Researcher: The target is Archease from Actinomycetes: MGRRPARGHRRVPHTADVRIEAWAPDREGCVAQAVAALVDSFVDPGRAEPDGRAAFRLPAGEDPDLLVGVLDEVIFRLETEGVLPLATEVRPTDDGGLRVEWRIVHADAVEATGAVPKAVSLHGLRFAPDGDGWSCAVTLDV

The starting design is a 66-residue minibinder: STKEEFEFYKDRFIFTKKKYLDFLDQYKENLNSEIVKYRLKRMKEYLIFYLKKIIFLKIKIILFGN

Here is the predicted structure of the unmutated complex.
């Protein structure tokens, strides 16, 4: 049985992961900053101004699941509607969920600076109180 | 090109299906959670979206050769 030929080449698969971190004085602010971090990881908004609104509500759940639900929505709407949030407001709901309000722009109005994420990874996901505020760390599959 | 779009959405469908199955396995003890149900529903909607794109583009390639 021989060893590999002395000469050769191949395409090497690679994992292109991006990690973002965000923080704020409260949980909802941290979610809003995480949305901004996600968008900023692959887009330069330049001088683009919001050109519409969107809103959605997440039902009750654990904090990390709520965070991922919001970040998943960014990717979903980018893929299905071609829009990105430029401003995010987050409020808790009485039932333990979140209400999210976005000011959006069409994706073709901004310049891509990196790989568009395929999904939010659960590897190394952190979202919790951190000192006097909140912080998160999130890995993106790109 | 239409063929490039077809391959793009096919790759996205395969990737998203894997994430869905992994999510089901990871959260099998939490399937009663409202947020887990919501996220599963959203992932299924995403898969349906990709499937519709794939079917449309395949028909377009067959009819127009591109």
């Amino acid at each position: 049985m021989g060893r590999r030929p002395a000469r050769g080449h191949r395409r090497v698969p690679h994992t292109a992961d991006v990690r973002i971190e965000a923080w704020a004085p409260d949980r909802e602010g941290c979610v809003a900053q995480a949305v901004a971090a996600l968008v900023d990881s692959f887009v330069d908004p330049g001088r683009a101004e919001p050109d519409g609104r969107a809103a959605f509500r997440l039902p009750a759940g654990e904090d990390p699941d709520l965070l991922v639900g919001v970040l998943d929505e960014v990717i979903f709407r980018l893929e299905t509607e071609g829009v990105l949030p430029l401003a995010t407001e987050v409020r808790p709901t009485d039932d333990g969920g979140l209400r999210v309000e976005w000011r959006i722009v069409h994706a073709d109005a901004v310049e891509a600076t990196g790989a568009v994420p395929k999904a939010v990874s659960l590897h190394g996901l952190r979202f919790a109180p951190d000192g006097d505020g909140w912080s998160c760390a999130v890995t993106l599959d790109v | 090109s239409t063929k490039e779009e077809f391959e793009f959405y096919k790759d996205r469908f395969i990737f998203t299906k894997k994430k869905y199955l992994d999510f089901l396995d990871q959260y099998k003890e939490n399937l009663n959670s409202e947020i887990v149900k919501y996220r599963l529903k959203r992932m299924k909607e995403y898969l349906i979206f990709y499937l519709k794109k794939i079917i449309f583009l395949k028909i377009k390639i067959i009819l127009f050769g591109n």

How does it sit?

Modeller: Structures and outcomes here are all computed predictions, not measurements. On the binder's first helix, Arg12 and Lys19 form salt bridges with target Glu79 and Asp141, and Phe15 rests on target strands. Its second helix runs along a target helix, from Ile35 at the target's Pro59 loop to Phe49 at target Thr80. Each design is compared with the best so far, the reference.

Researcher: Would mutating glutamate 34 to valine and isoleucine 35 to tyrosine give me a better binder?

Modeller: No, a far worse one is predicted. Glu34 touches target Pro59, while Ile35 nestles among target Leu58, Leu66 and their neighbours. The variant cannot be placed reliably. Tyrosine may be too bulky, but either mutation could be responsible.

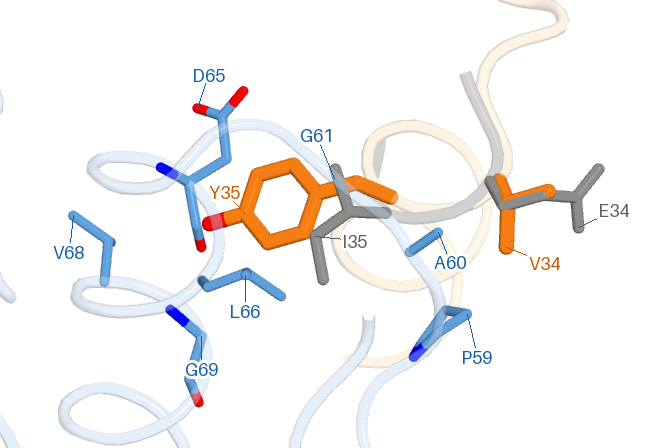
Isoleucine 35 to tyrosine and glutamate 34 to valine, overlaid on the earlier pose, with old side chains gray, new ones orange and target residues including Pro59 and Leu66 blue. Dashes in these pictures mark polar contacts in a single prediction; the description keeps to bonds found in a majority of the models.

Researcher: Is arginine 39 to glutamate an upgrade or a downgrade?

Modeller: A large predicted downgrade. From the second helix, Arg39 forms salt bridges with target Asp65 and Asp72. Glutamate would probably repel both, and no dependable pose emerges.

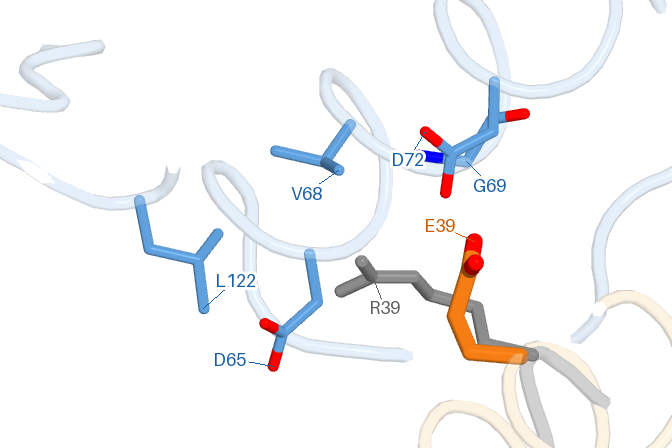
Arginine 39 to glutamate, overlaid on the earlier pose beside target Asp65 and Asp72.

Researcher: Do arginine 42 to proline and glutamate 45 to aspartate strengthen the hold?

Modeller: No, predicted binding gets far weaker, and the placement becomes uncertain. Both original residues lean on target Phe76, and Arg42 pairs with target Glu73. A mid-helix proline probably distorts the backbone, though the shorter aspartate may contribute.

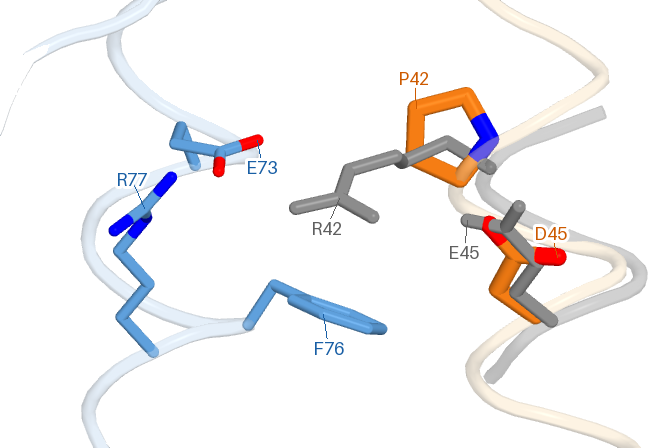
Arginine 42 to proline and glutamate 45 to aspartate, overlaid on the earlier pose near target Glu73 and Phe76.

Researcher: Does arginine 42 to phenylalanine make a poorer binder?

Modeller: Yes, a poorer one is expected. The ring lies against target Asp72, Glu73 and Phe76, but cannot form the salt bridge, which apparently matters more. Binder Ile35 also slips off target Leu58.

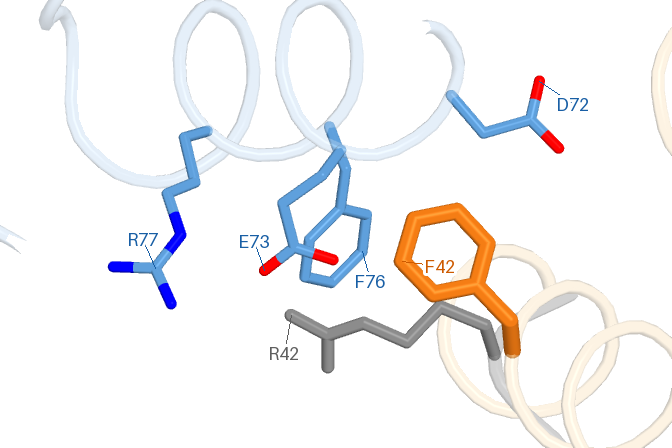
Arginine 42 to phenylalanine, with target Asp72, Glu73 and Phe76.

Researcher: Would phenylalanine 15 to leucine improve the binder?

Modeller: No, it is predicted to be worse. Phe15 spans target Lys118, Ala119 and Asp141, whereas the smaller leucine reaches only Lys118. Binder Lys19 also loses its salt bridge.

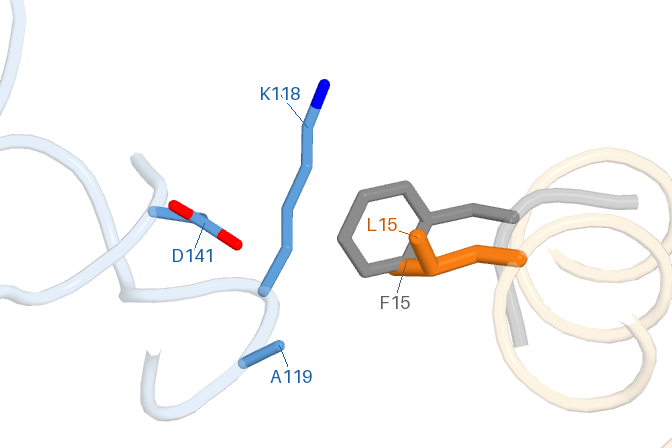
Phenylalanine 15 to leucine, with target Lys118, Ala119 and Asp141.

Researcher: Is phenylalanine 15 to arginine a step up or down?

Modeller: A step down in modelled binding. The ring's packing disappears, and a positive charge now sits near target Lys118, which likely repels it.

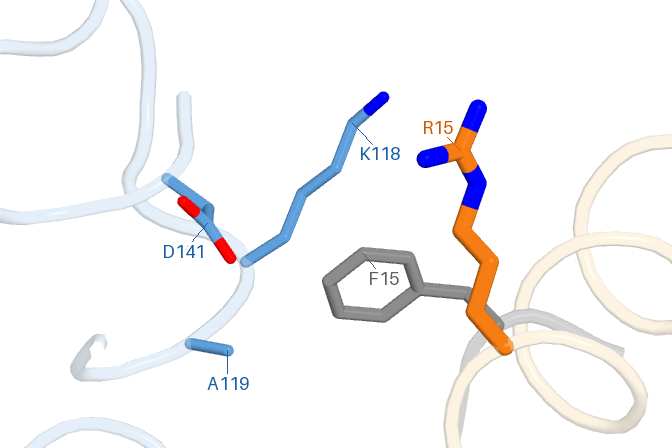
Phenylalanine 15 to arginine, with target Lys118, Ala119 and Asp141.

Researcher: Does phenylalanine 8 to tyrosine strengthen binding?

Modeller: Yes, greatly, in the prediction. Phe8, on the first helix, has no lasting target contact; tyrosine packs against target Glu79 and hydrogen-bonds to it, presumably through the added hydroxyl. Binder Arg12 trades its Glu79 salt bridge for a hydrogen bond to the backbone of target Lys118, and binder Tyr46 and Tyr50 gain contact with target Thr80 and Glu79, respectively. This becomes the reference.

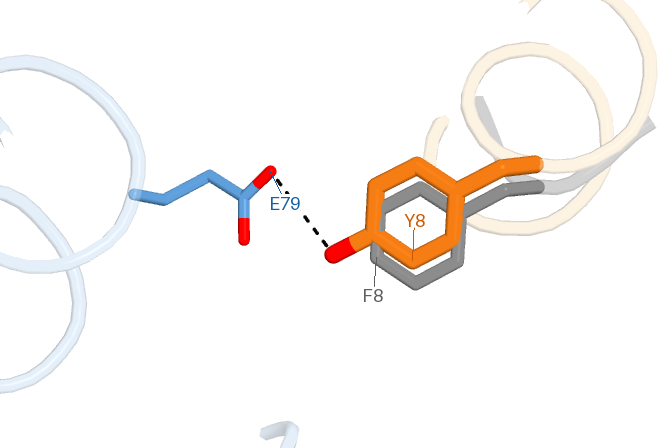
Phenylalanine 8 to tyrosine, with target Glu79.

Researcher: Is the design with tyrosine 38 to methionine and tyrosine 50 to histidine a poorer binder?

Modeller: Yes, it is predicted to be poorer. On the second helix, methionine keeps Tyr38's contacts with target Leu58 and Pro59, but histidine only grazes target Glu79. Binder Tyr8 loses its packing there, and Ile35 its backbone hydrogen bond to target Ala60. The mutations' effects cannot be separated.

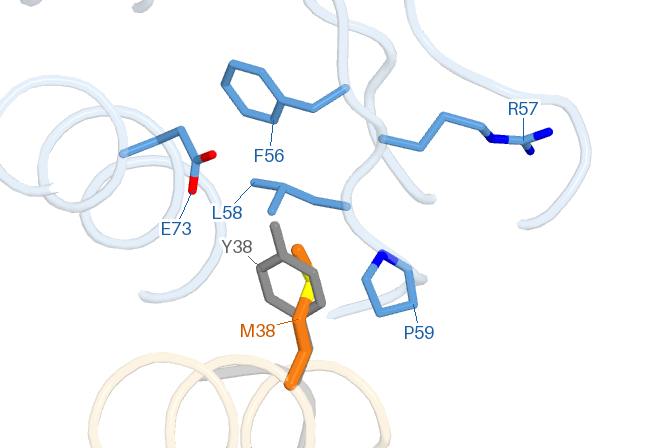
Tyrosine 38 to methionine, with target Leu58 and Pro59.

Researcher: Would phenylalanine 15 to glutamine with arginine 39 to lysine give me a better binder?

Modeller: No, it is expected to be far worse. Glutamine finds no stable contact on the strands that Phe15 covers. Lysine keeps the salt bridge to target Asp65 but misses Asp72 and Val68, so both binder helices seem to lose support.

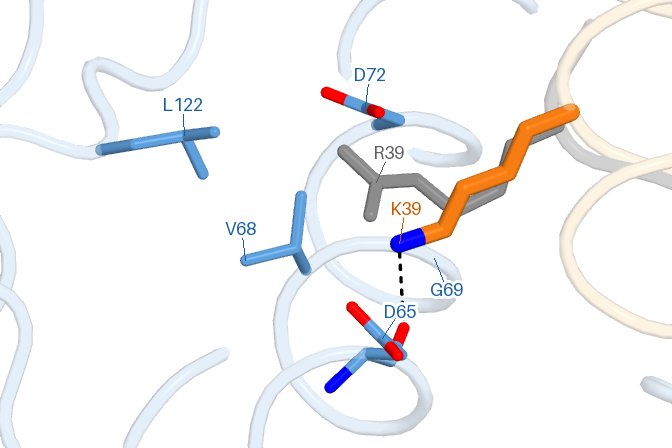
Arginine 39 to lysine, with target Asp65, Val68 and Asp72.

Researcher: Is arginine 39 to isoleucine an upgrade or a downgrade?

Modeller: A predicted downgrade. Isoleucine sits against target Asp65, Val68 and Gly69, and binder Phe23 and Gln26 now reach target Leu122. That apparently fails to offset the lost salt bridges and binder Tyr46's lost contact with target Glu79 and Thr80.

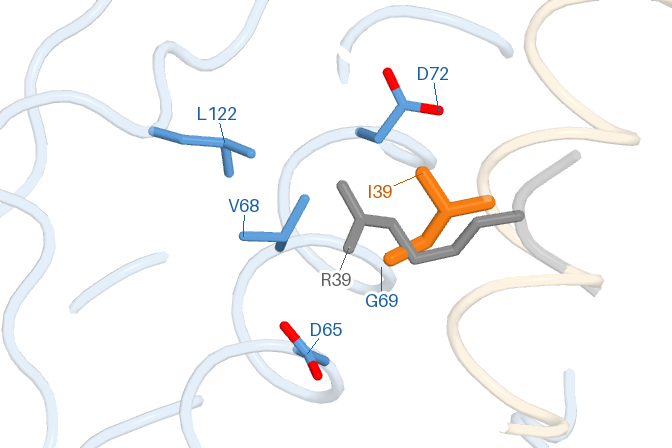
Arginine 39 to isoleucine, with target Asp65, Val68 and Gly69.

Researcher: Does phenylalanine 23 to tyrosine tighten the hold?

Modeller: No, computed binding stays roughly where it was. This first-helix position goes from no consistent contact to touching target Leu122, without evident benefit. The reference keeps Phe23.

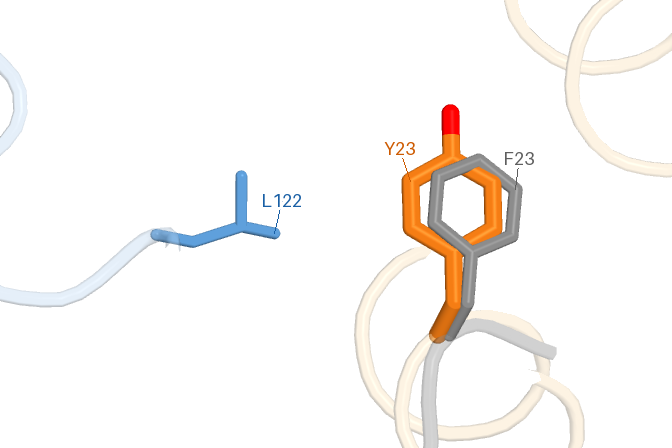
Phenylalanine 23 to tyrosine, with target Leu122.

Researcher: Do tyrosine 46 to lysine and phenylalanine 49 to leucine make a poorer binder?

Modeller: Yes, far poorer in the prediction. These second-helix rings together cover target Phe76, Glu79 and Thr80. Lysine retains only Phe76 and leucine only Thr80, while binder Tyr8 also stops packing against Glu79. Losing that aromatic cover probably explains the drop.

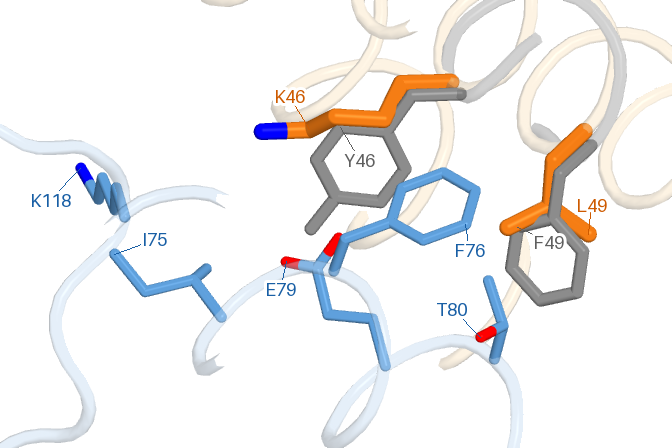
Tyrosine 46 to lysine and phenylalanine 49 to leucine, with target Phe76, Glu79 and Thr80.

Researcher: Would phenylalanine 15 to tyrosine and isoleucine 35 to serine improve on the reference?

Modeller: No, predicted binding is far worse. Tyrosine still covers target Lys118 and Ala119 and hydrogen-bonds to Asp141. Serine keeps the backbone bond to target Ala60 but none of isoleucine's packing, and binder Arg39 loses its bridge to target Asp65. Serine looks the likelier cause, though it is not isolated.

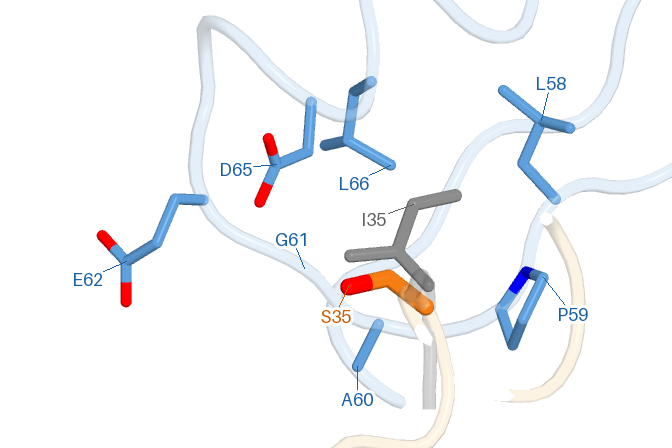
Isoleucine 35 to serine, with target Leu58, Ala60 and Leu66.

Researcher: Is glutamate 34 to proline with arginine 39 to isoleucine a step up or down?

Modeller: A predicted step up, and both enter the reference. Proline touches target Pro59 as glutamate did. Ile39 again replaces salt bridges with packing, and binder Phe23 and Gln26 reach target Leu122. Since Ile39 alone fares worse, proline makes the difference in this pairing, perhaps by stiffening the start of the second helix. Its effect without Ile39 is unknown.

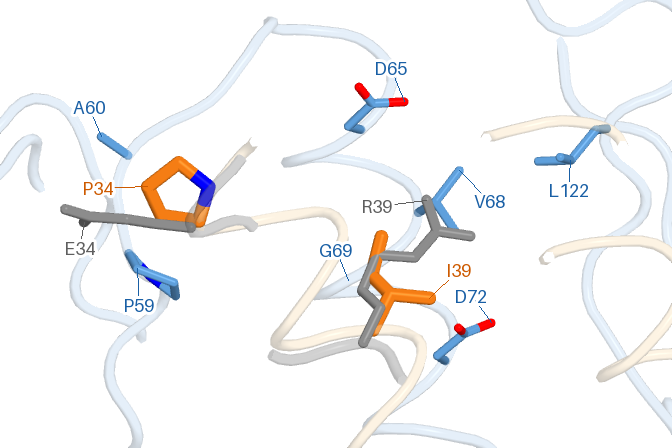
Arginine 39 to isoleucine and glutamate 34 to proline, with target Pro59, Asp65 and Val68.

Researcher: Does arginine 42 to glycine strengthen binding?

Modeller: No, modelled binding gets far weaker, with no trustworthy pose. Glycine has no side chain to reach target Glu73 or Phe76, and its flexibility may loosen the helix.

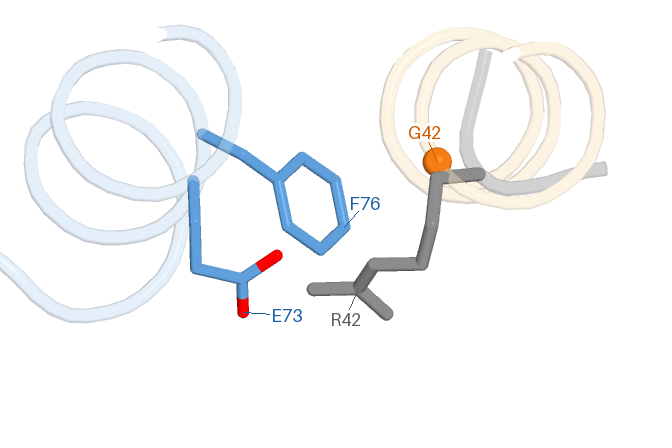
Arginine 42 to glycine, overlaid on the earlier pose beside target Glu73 and Phe76.

Researcher: Is isoleucine 35 to leucine with isoleucine 39 to arginine poorer than the reference?

Modeller: Yes, it is expected to bind less well. Leucine keeps Ile35's contacts and adds target Pro59, and arginine restores its salt bridges. However, binder Phe23 and Gln26 leave target Leu122, which may be the cost.

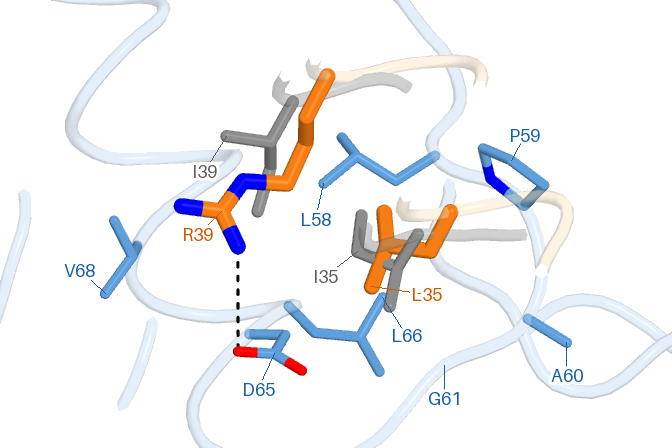
Isoleucine 35 to leucine and isoleucine 39 to arginine, with target Leu58, Asp65 and Val68.

Researcher: Would glutamine 26 to tyrosine give me a better binder?

Modeller: Yes, a better one is predicted, and it becomes the reference. Either residue meets target Leu122 from the first helix, but a ring plausibly suits that hydrophobic side chain better. Binder Phe23 gains contact with target Val68, while binder Tyr27 leaves Leu122.

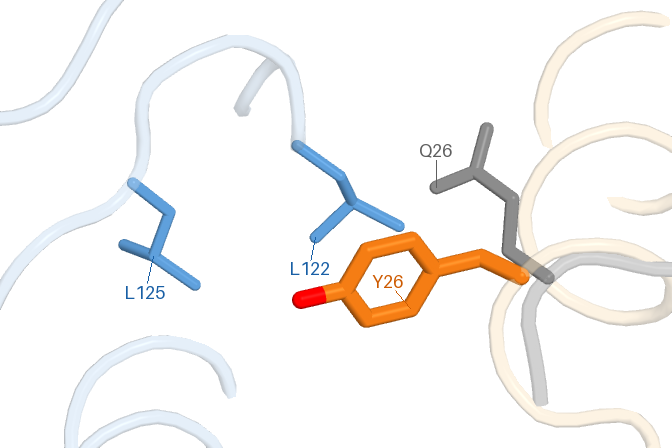
Glutamine 26 to tyrosine, with target Leu122 and Leu125.

Researcher: Is tyrosine 27 to phenylalanine an upgrade or a downgrade?

Modeller: Neither; the prediction is a sideways move. The ring stays against target Asp65, losing its hydrogen bond but gaining target Leu122, and binder Tyr46 gains hydrogen bonds to target Asp72. Gains and losses may cancel. Tyr27 stays.

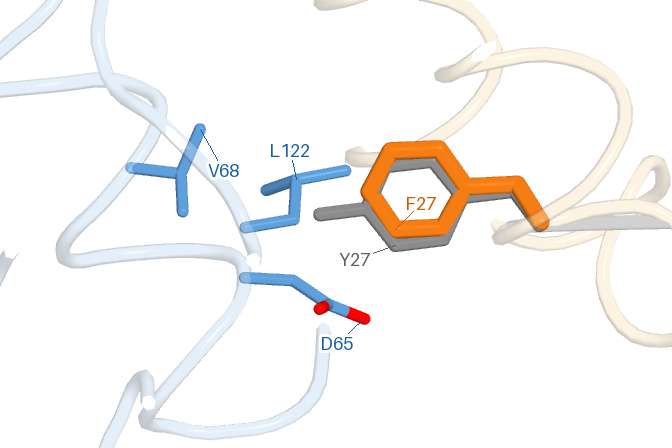
Tyrosine 27 to phenylalanine, with target Asp65 and Leu122.

Researcher: Does phenylalanine 49 to leucine alone strengthen the hold?

Modeller: No, predicted binding gets weaker. Phe49 lies across target Glu79 and Thr80, whereas leucine just brushes Thr80, seemingly lacking the reach. Binder Tyr46 also loses contact with Glu79.

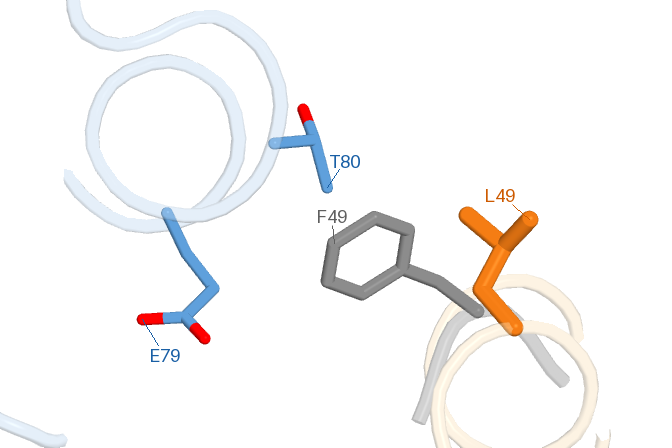
Phenylalanine 49 to leucine, with target Glu79 and Thr80.

Researcher: Which design is best overall?

Modeller: The one carrying phenylalanine 8 to tyrosine, glutamine 26 to tyrosine, glutamate 34 to proline and arginine 39 to isoleucine. It is predicted to bind far better than the start, with a confidently modelled interface.

Its sequence is: STKEEFEYYKDRFIFTKKKYLDFLDYYKENLNSPIVKYILKRMKEYLIFYLKKIIFLKIKIILFGN

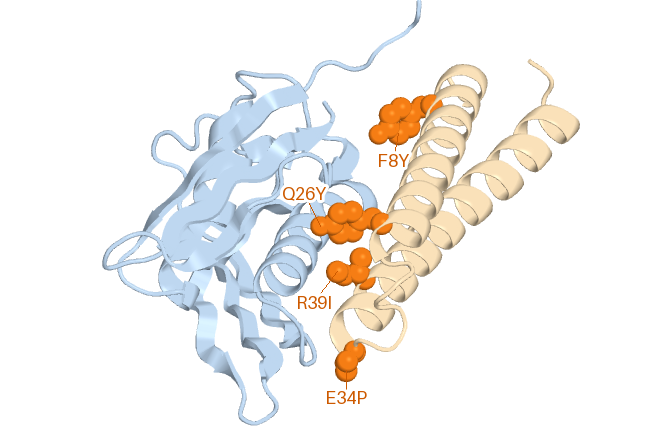
The whole final complex, with the target pale blue, the binder pale orange and side chains that differ from the start as orange spheres.

Researcher: What does this target want from a binder?

Modeller: The predictions favor aromatic rings around target Glu79 and Thr80: a hydrogen-bonding Tyr8 alongside Tyr46, Phe49 and Tyr50. They also favor Phe15 over the target strands, Tyr26 against target Leu122, and Arg42 paired with target Glu73. Hydrophobic Ile35 appears to suit the target loop, although it changes only alongside other mutations. At binder position 39, arginine is preferred with Glu34, while isoleucine comes out ahead when joined by Pro34. Hydroxyls at binder positions 23 and 27 make little difference.

In the binder, the predictions argue against leucine at 15 or 49, positive charge at 15, negative charge at 39, and replacing Arg42, especially with a residue that disrupts helices.